Designing an antibody Fv against a Dictyostelium MATH domain

The target is the MATH domain of the TNF receptor-associated factor family protein DDB_G0285149 from Dictyostelium discoideum.

Target sequence: KYSNQWVIENWMQKVIDIPNDEVTSTKRVSCPMFYFNSRKYNVSCFPNGFTPANKDYISLYLHLHEASPNINIKFSFEIVNSDPTKSIKKEKNSYFQNDKGIGWEKFAECKTINTLGEGFVVGNKLTIKFEI

Starting Fv, numbered sequentially along each chain: VH: QVQLVQSGAEVKKPGASVKVSCKASGYTFTDYAINWMRQAPGQGLEWMGWIKPRSGSTTYADKFQGRVTFTLDTSISTAYMELSRLRSDDTAVYYCARNEGRTLDFDYWGQGTLVTVSS VL: DVVMTQSPLSLPVTLGQPASISCRSSQSLLYEGLAYSLHWYLQKPGQSPQLLIYLESYRESGVPDRFSGSGSGTDFTLKISRVEAEDVGVYYCMQGLKLPPTFGQGTKLEIK

Modelled complex:
Amino acid sequence: KYSNQWVIENWMQKVIDIPNDEVTSTKRVSCPMFYFNSRKYNVSCFPNGFTPANKDYISLYLHLHEASPNINIKFSFEIVNSDPTKSIKKEKNSYFQNDKGIGWEKFAECKTINTLGEGFVVGNKLTIKFEI
Amino acid sequence: QVQLVQSGAEVKKPGASVKVSCKASGYTFTDYAINWMRQAPGQGLEWMGWIKPRSGSTTYADKFQGRVTFTLDTSISTAYMELSRLRSDDTAVYYCARNEGRTLDFDYWGQGTLVTVSS
Amino acid sequence: DVVMTQSPLSLPVTLGQPASISCRSSQSLLYEGLAYSLHWYLQKPGQSPQLLIYLESYRESGVPDRFSGSGSGTDFTLKISRVEAEDVGVYYCMQGLKLPPTFGQGTKLEIK
Repeated sequence: KYSNQWVIENWMQKVIDIPNDEVTSTKRVSCPMFYFNSRKYNVSCFPNGFTPANKDYISLYLHLHEASPNINIKFSFEIVNSDPTKSIKKEKNSYFQNDKGIGWEKFAECKTINTLGEGFVVGNKLTIKFEI
Repeated sequence: QVQLVQSGAEVKKPGASVKVSCKASGYTFTDYAINWMRQAPGQGLEWMGWIKPRSGSTTYADKFQGRVTFTLDTSISTAYMELSRLRSDDTAVYYCARNEGRTLDFDYWGQGTLVTVSS
Repeated sequence: DVVMTQSPLSLPVTLGQPASISCRSSQSLLYEGLAYSLHWYLQKPGQSPQLLIYLESYRESGVPDRFSGSGSGTDFTLKISRVEAEDVGVYYCMQGLKLPPTFGQGTKLEIK
């Protein structure tokens, strides 16, 4: 079992840093790579969704950097609130058959997370805990 | 409704130039890049490049660099492609198409403009 | 340039039967770790291409659910569960990851 937390700095800037080029990539934030059980992972966050359909949602994905891993992985993400009872946690068991990341296109609404005084964004930082 | 309407067919001699128009309607013109493709008779599709209406920036496929120019008239939501020094192997149907994202999925295409280059 | 190879190039099909078209790229089409930048178009006789499937498996609005896309990495498949007369035309796969975007050779689907 692996667990860690990821503190995303300058969070509000990342929320509003939307590309204005029609052909460039969507804005992504990635944690550093890590190893667990001899496999290479990282986590990515799209503060305003990966696709237009997911605009206004925070997307979160686990990436396993292998072409054909063929393994079931149980994992969770938690967006930390200063009040632990308000933290948002989701867990799933997924079959990683290729190198496409798996997670939640609509993990949480941007409005819920980004509203001042709601306890998620503290000191312009967002904290994401994850377990594998 | 999203529509891209292209100018009519052209017949040109070798060495001439052709300018094809692509008028957009039904969406905010500056939100989408305009791409140009061509298809020779009985052949597949070939990308020529794009122009981004917001910035005016262009990218041309290497094969057409130096012979093709993309321009815009944003006041009438129209993109233009001009191909110079025409050769007989430039005979093709030319298409405009739009895309929003980095992945270049062309969701709407013009009806095509046949350009015939013959001596 | 990324080379896109389709097979078959000619696909005669009996009405009501399934059809399958293969597309292979010379390099991985994985975009942002989340989607394969591989799109499918149908060009009906005398018409411009129309988008059917984008990002490997997402069906464009208005496209019947008998069309589906699948695949990963470099190997992709378009399936039609029951071919109808209106499905006749040339199918193209296209990669949109690397400039220039490049198309497969096309697969001509005909009713036999």

All structures here are computer models, and every effect on binding is predicted from them rather than measured.

For the first mutant, VH R102W + VL G33L, predicted binding is about the same as for the starting Fv, which remains the template, the best design so far. VH Arg102 rests against target Thr24, whereas tryptophan reaches Ser25 and Phe50. VL Leu33 keeps the backbone hydrogen bond to target Gly101 and adds packing on Asp99. Neighbouring VL residues lose packing, which may cancel these gains.

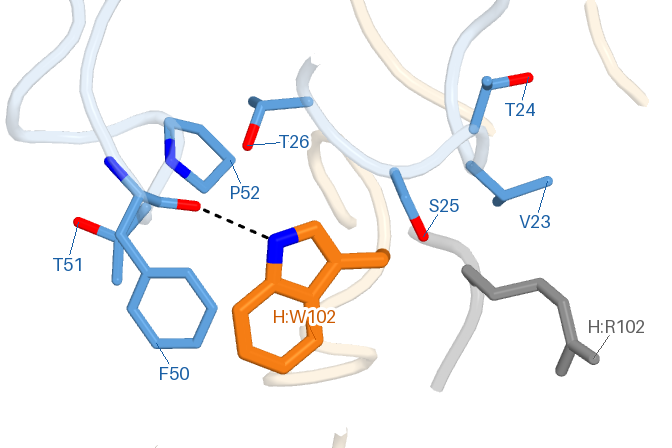
VH R102W is shown near target Thr24, Ser25 and Phe50, with the old side chain gray, the new one orange and target residues blue. Dashes in these pictures mark polar contacts in a single prediction; a bond that most other predictions lack is treated as absent in the text.

Relative to the template, VL G33N probably weakens the modelled association. Asparagine adds hydrogen bonding to target Asp99, but the Fv shifts and VH Lys52 loses its salt bridge to target Asp21. A local gain may thus carry a distant cost, and the edit is not kept.

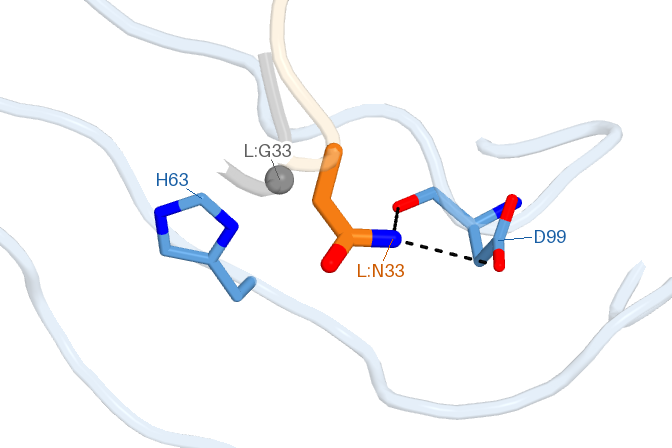
VL G33N is shown with target His63 and Asp99.

VH W50F + G101L with VL L30H + E32Q leaves predicted binding about where it was. VH Phe50 covers target Val23 as tryptophan did, and VH Leu101 moves a backbone hydrogen bond from target Glu22 to Ser25. VL His30 gives up target Lys100 but bonds to the Asp99 backbone, while VL Gln32 replaces the salt bridge to target Arg28 with a hydrogen bond. The template stands.

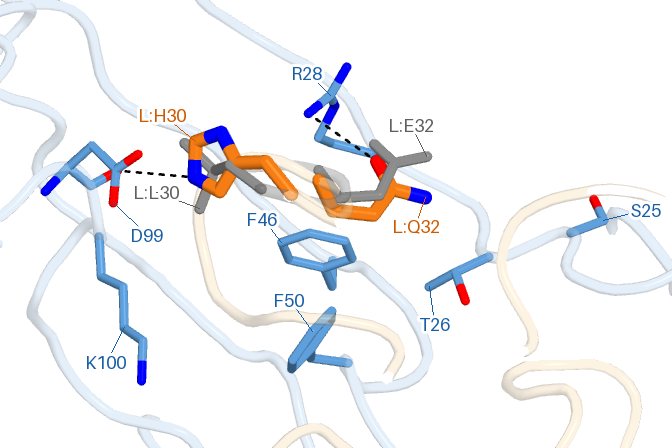
VL L30H + E32Q is shown with target Arg28, Phe46, Phe50, Asp99 and Lys100.

When VH N99L + D105N and VL E32M + A35S are applied, binding is expected to strengthen, and this mutant becomes the template. VL Met32 trades the salt bridge to target Arg28 for packing against it, and its flexible, nonpolar side chain plausibly suits nearby target Phe50, which VL Ser35 also touches, as alanine did. Neither VH position has much contact before or after, yet the Fv shifts and VH Asp31 pairs its backbone with that of target Asp21. No single edit can take the credit.

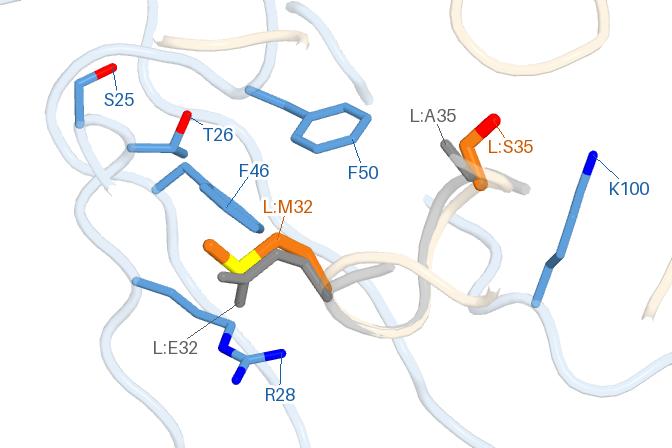
VL E32M + A35S is shown with target Arg28, Phe46 and Phe50.

For the VH W50H + G101Q mutant, the modelled interface binds about as well, so the template stays. VH Trp50 only grazes target Val23, leaving little to lose when histidine makes no lasting contact. VH Gln101 lies against target Asn20 and Val23, which glycine hardly reached, without net benefit.

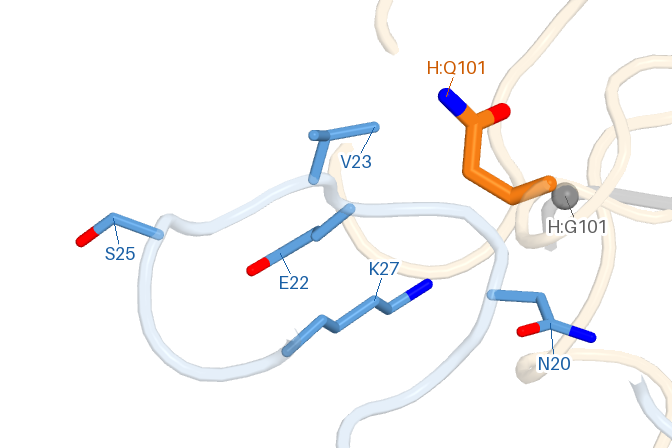
VH G101Q is shown with target Asn20, Glu22 and Val23.

Compared with the template, VH L104P does not appreciably alter the predicted association and is not adopted. Proline, nonpolar like leucine, preserves the packing on target Val23. Elsewhere, VH Tyr32 takes over from VH Glu100 in bonding to target Asn20.

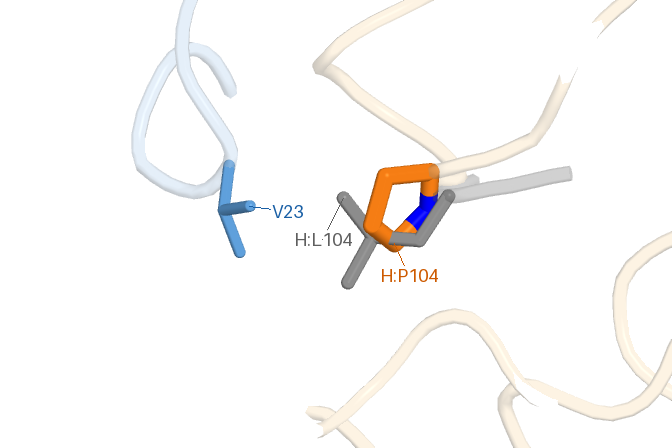
VH L104P is shown with target Val23.

VH L104P + VL G33N is worth a look, because it improves predicted binding and becomes the template. The edited residues keep their old contacts, VH Pro104 with target Val23 and VL Asn33 with the backbone of target Gly101, while VH Thr103 gains packing on target Pro52. Proline alone was neutral, which points to asparagine or the pairing. Since G33N probably hurt the starting Fv, its value seems to depend on its surroundings.

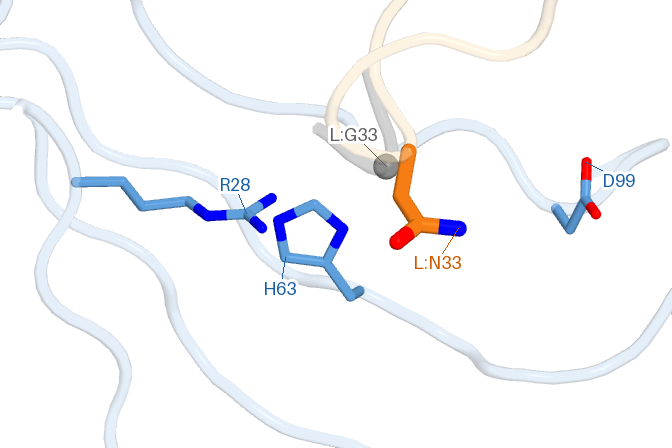
VL G33N is shown with target Arg28, His63 and Asp99.

With VL L34I, computed binding persists essentially unchanged, and leucine is retained. Both isomers sit against target Phe46, Phe50, Tyr61, His63 and Gly101. This largely aromatic patch appears to accept a hydrophobic side chain of this size with either branching pattern.

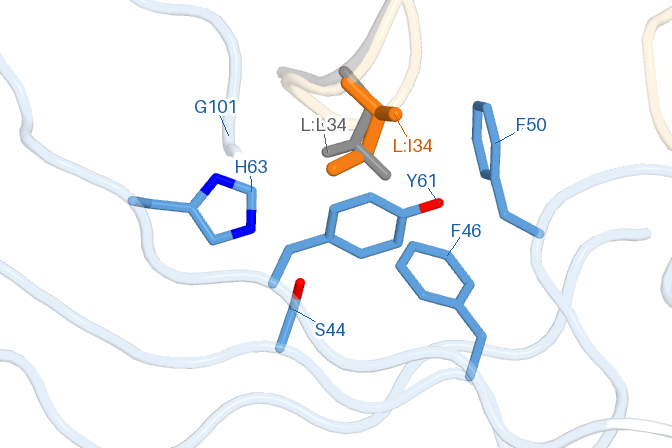
VL L34I is shown with target Phe46, Phe50, Tyr61 and His63.

The VH R102F + VL N33Q mutant is predicted to bind worse and is dropped. In this template, VH Arg102 forms a salt bridge with target Asp17 and hydrogen bonds to the backbone of Asn48 and Gly49. A phenyl ring can do neither, and lies instead along target Ile18 to Asn20, Ser25 and Lys27. VL Gln33 adds a bond to target His65. The lost arginine bonds are a plausible cause, though the edits are not separated.

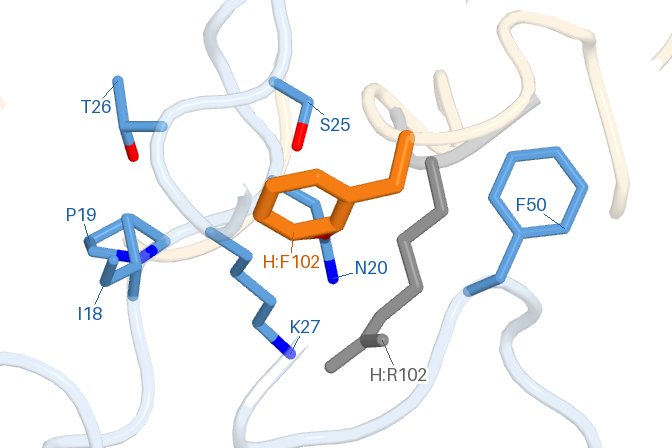
VH R102F is shown with target Ile18, Pro19, Asn20, Ser25 and Lys27.

Relative to the template, VH R54K + VL Y58R weakens the computed association and is set aside. VH Lys54 meets target Pro19 as arginine did. VL Tyr58 leans on target Thr51 and Glu105 and hydrogen bonds to the latter, whereas arginine offers only a salt bridge to Glu105. Charge pairing may be a poor substitute for the ring's fit.

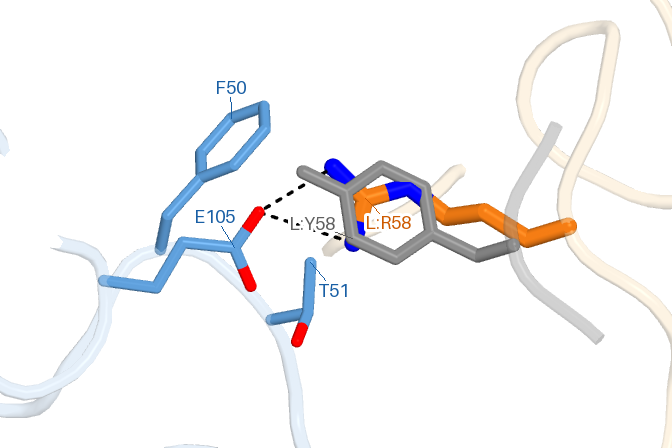
VL Y58R is shown with target Phe50, Thr51 and Glu105.

VH K52Y + P104L deserves attention because it impairs predicted binding, leaving the template in place. VH Tyr52 extends the lysine's contact with target Asp21 to Asn20 and Glu22, but VH Leu104 loses hold of target Val23. VH Asp31 and Tyr32 also lose hydrogen bonds to the target loop at Asn20 and Asp21, which may outweigh the added packing.

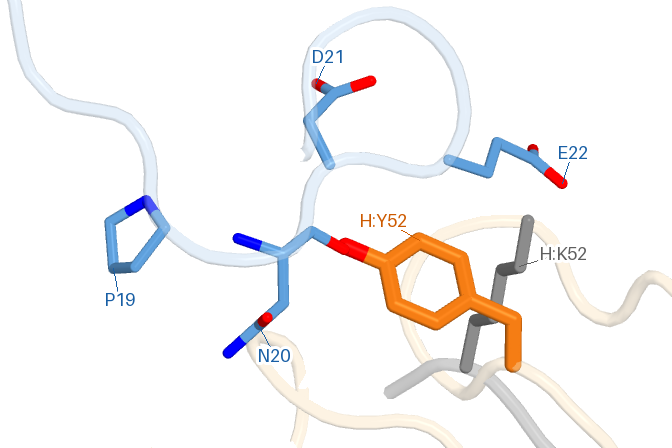
VH K52Y is shown with target Asn20, Asp21 and Glu22.

When VH A33H + R54W and VL L34I + S35L are applied, binding is expected to weaken, so none is kept. VH His33 loses alanine's packing on target Asp21, and VH Trp54 spreads from target Pro19 onto Asn20. VL Ile34 lets go of target Gly101, while VL Leu35 stays on target Phe50. The VH Asp31 backbone bonds again disappear, perhaps because the larger VH residues crowd that loop.

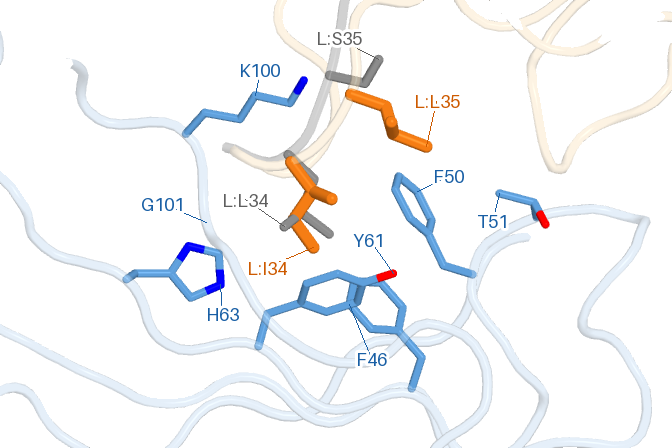
VL L34I + S35L is shown with target Phe46, Phe50, Tyr61, His63 and Gly101.

For the VH G101E mutant, the modelled interface binds worse, and glycine stays. Glutamate still bonds through its backbone to target Asn20, but brings a negative charge close to target Glu22, and VH Asp31 loses its backbone pairing. Uncharged leucine and glutamine were tolerated in earlier combinations, so repulsion is a reasonable suspect, although the template has since changed.

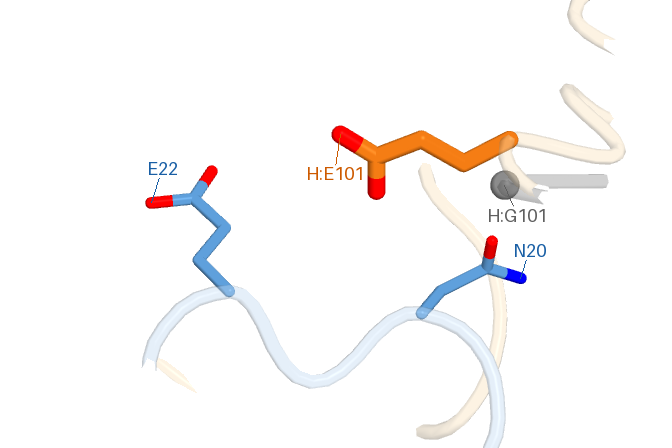
VH G101E is shown with target Asn20 and Glu22.

Against the template, VH K52H + G101M greatly weakens the predicted association and is discarded. VH His52 reaches beyond target Asp21 to Asn20 and Glu22, and VH Met101 presses on the same stretch, where glycine made only a backbone bond. Once more VH Asp31 and Tyr32 lose their bonds to this loop, suggesting that extra bulk displaces a more favorable arrangement.

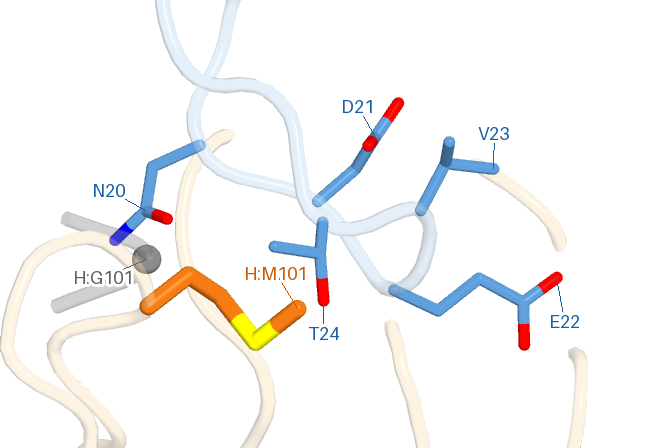
VH G101M is shown with target Asn20, Asp21 and Glu22.

VL Y31F + N33G + S35A + Y58R is instructive because it sharply impairs computed binding, and the template is retained. VL residues 31 and 35 still touch target Phe50, and VL Gly33 keeps its backbone bond. VL Arg58 again exchanges packing for a salt bridge to target Glu105, while VH Arg102 loses its bonds to target Asn48 and Gly49. Both mutants containing Y58R fare poorly, but neither isolates it.

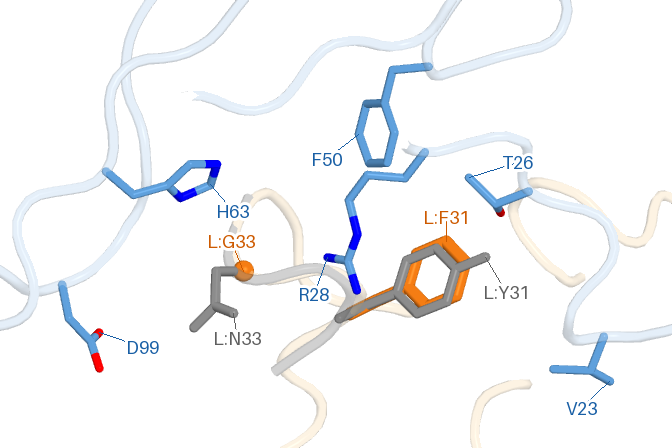
VL Y31F + N33G is shown with target Arg28, Phe50, His63 and Asp99.

When VL Y31I is applied, binding is expected to strengthen slightly, making this the template. The smaller isoleucine only brushes target Phe50, on which tyrosine rested. VH Asp31 gains packing on target Pro19 and VH Arg102 on target Thr51, while VL Glu56 loses its salt bridge to target Lys100. The small benefit may therefore be indirect.

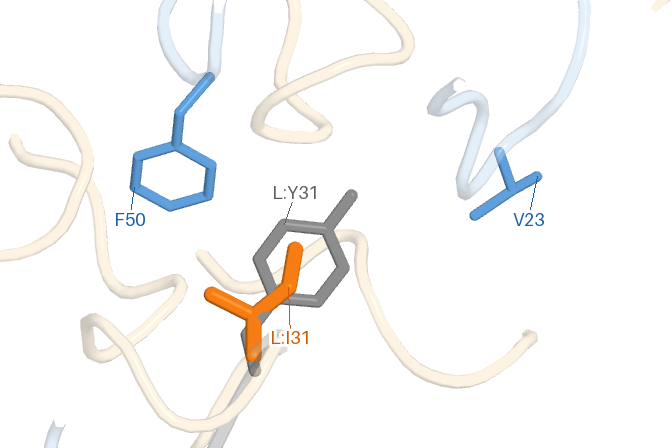
VL Y31I is shown with target Val23 and Phe50.

The VH Y32A + R102Q mutant is predicted to bind far worse and is rejected. In the template, VH Tyr32 contacts target Asn20 and hydrogen bonds to Lys55, while VH Arg102 bonds to target Asn48 and Gly49 and lies along Thr51, Pro52 and Lys55. Shorter side chains may not span these gaps, but the mutant cannot be placed reliably on the target, so its contacts are unknown.

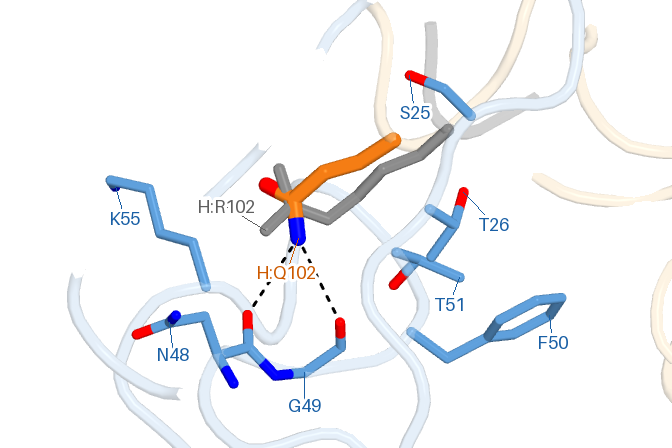
VH R102Q is shown with target Asn48, Gly49, Thr51 and Lys55.

Relative to the template, VL M32N weakens the modelled association, so methionine stays. Asparagine still touches target Phe46 and Phe50 but loses both the packing and the backbone hydrogen bond at Arg28. The VH Asp31 backbone pairing goes too. Glutamate, glutamine and methionine all reach target Arg28, suggesting that length matters here.

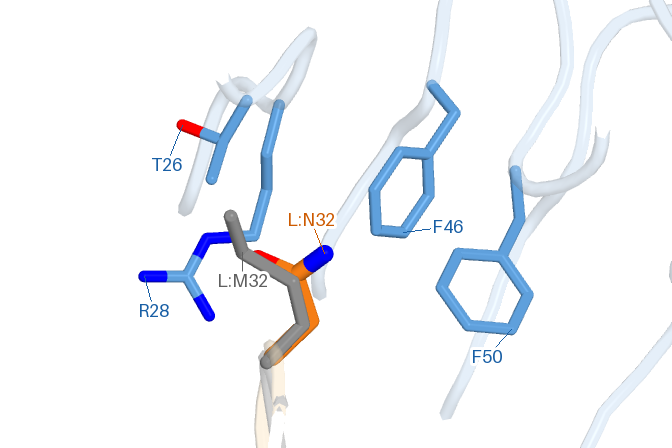
VL M32N is shown with target Arg28, Phe46 and Phe50.

VL N33G is worth a look, because it slightly impairs predicted binding, and asparagine is kept. The backbone bond to target Gly101 survives, while VH packing on target Pro19 and Thr51 is lost and the VL Glu56 salt bridge returns. Local contacts do not explain the difference, though glycine may leave the loop too flexible in this template.

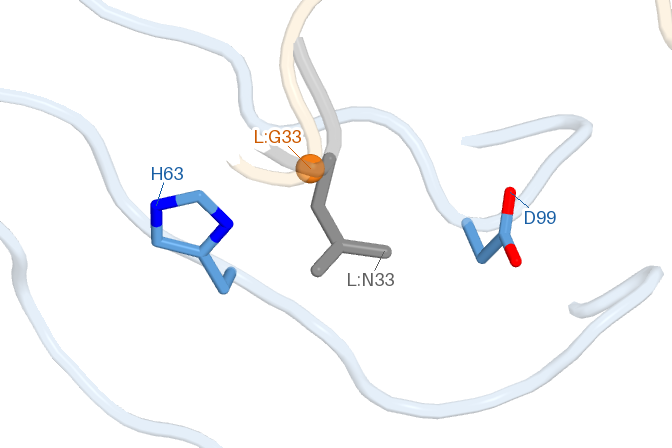
VL N33G is shown with target His63 and Asp99.

The best design overall carries VH N99L + L104P + D105N and VL Y31I + E32M + G33N + A35S. Its interface is modelled with confidence, and it is predicted to bind far better than the starting Fv.

Final sequence: VH: QVQLVQSGAEVKKPGASVKVSCKASGYTFTDYAINWMRQAPGQGLEWMGWIKPRSGSTTYADKFQGRVTFTLDTSISTAYMELSRLRSDDTAVYYCARLEGRTPNFDYWGQGTLVTVSS VL: DVVMTQSPLSLPVTLGQPASISCRSSQSLLIMNLSYSLHWYLQKPGQSPQLLIYLESYRESGVPDRFSGSGSGTDFTLKISRVEAEDVGVYYCMQGLKLPPTFGQGTKLEIK

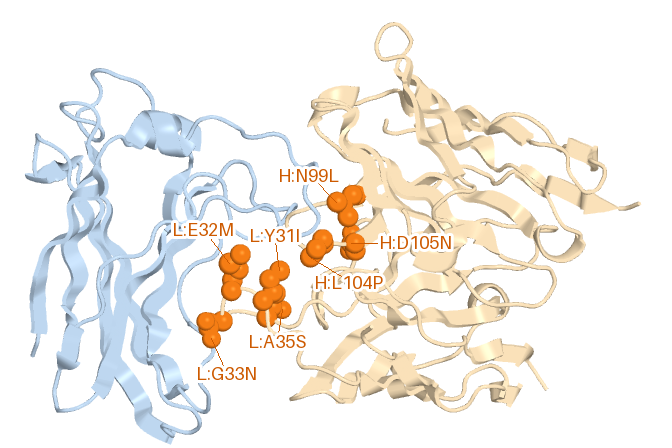
The final complex is shown with the target pale blue, the binder pale orange and the side chains that differ from the start as orange spheres.

The predictions favor a VL that covers the target's aromatic patch of Phe46, Phe50, Tyr61 and His63 with leucine or isoleucine at position 34. Beside it, they favor a long side chain such as methionine at VL 32 to reach target Arg28 and, more mildly and in this context, asparagine at VL 33 and isoleucine at VL 31. Tyrosine at VL 58 appears to suit target Thr51 and Glu105 better than arginine does.

In VH, the predictions favor backbone pairing of Asp31 with target Asn20 and Asp21, tyrosine at position 32, and an arginine at 102 that bonds to the backbone of target Asn48 and Gly49, although these preferences rest on contacts and combined edits. They argue against negative charge at VH 101 and, less certainly, against rings at VH 33, 52 and 54. Around the target loop from Asn20 to Glu22, added packing is best avoided when it costs the existing backbone hydrogen bonds.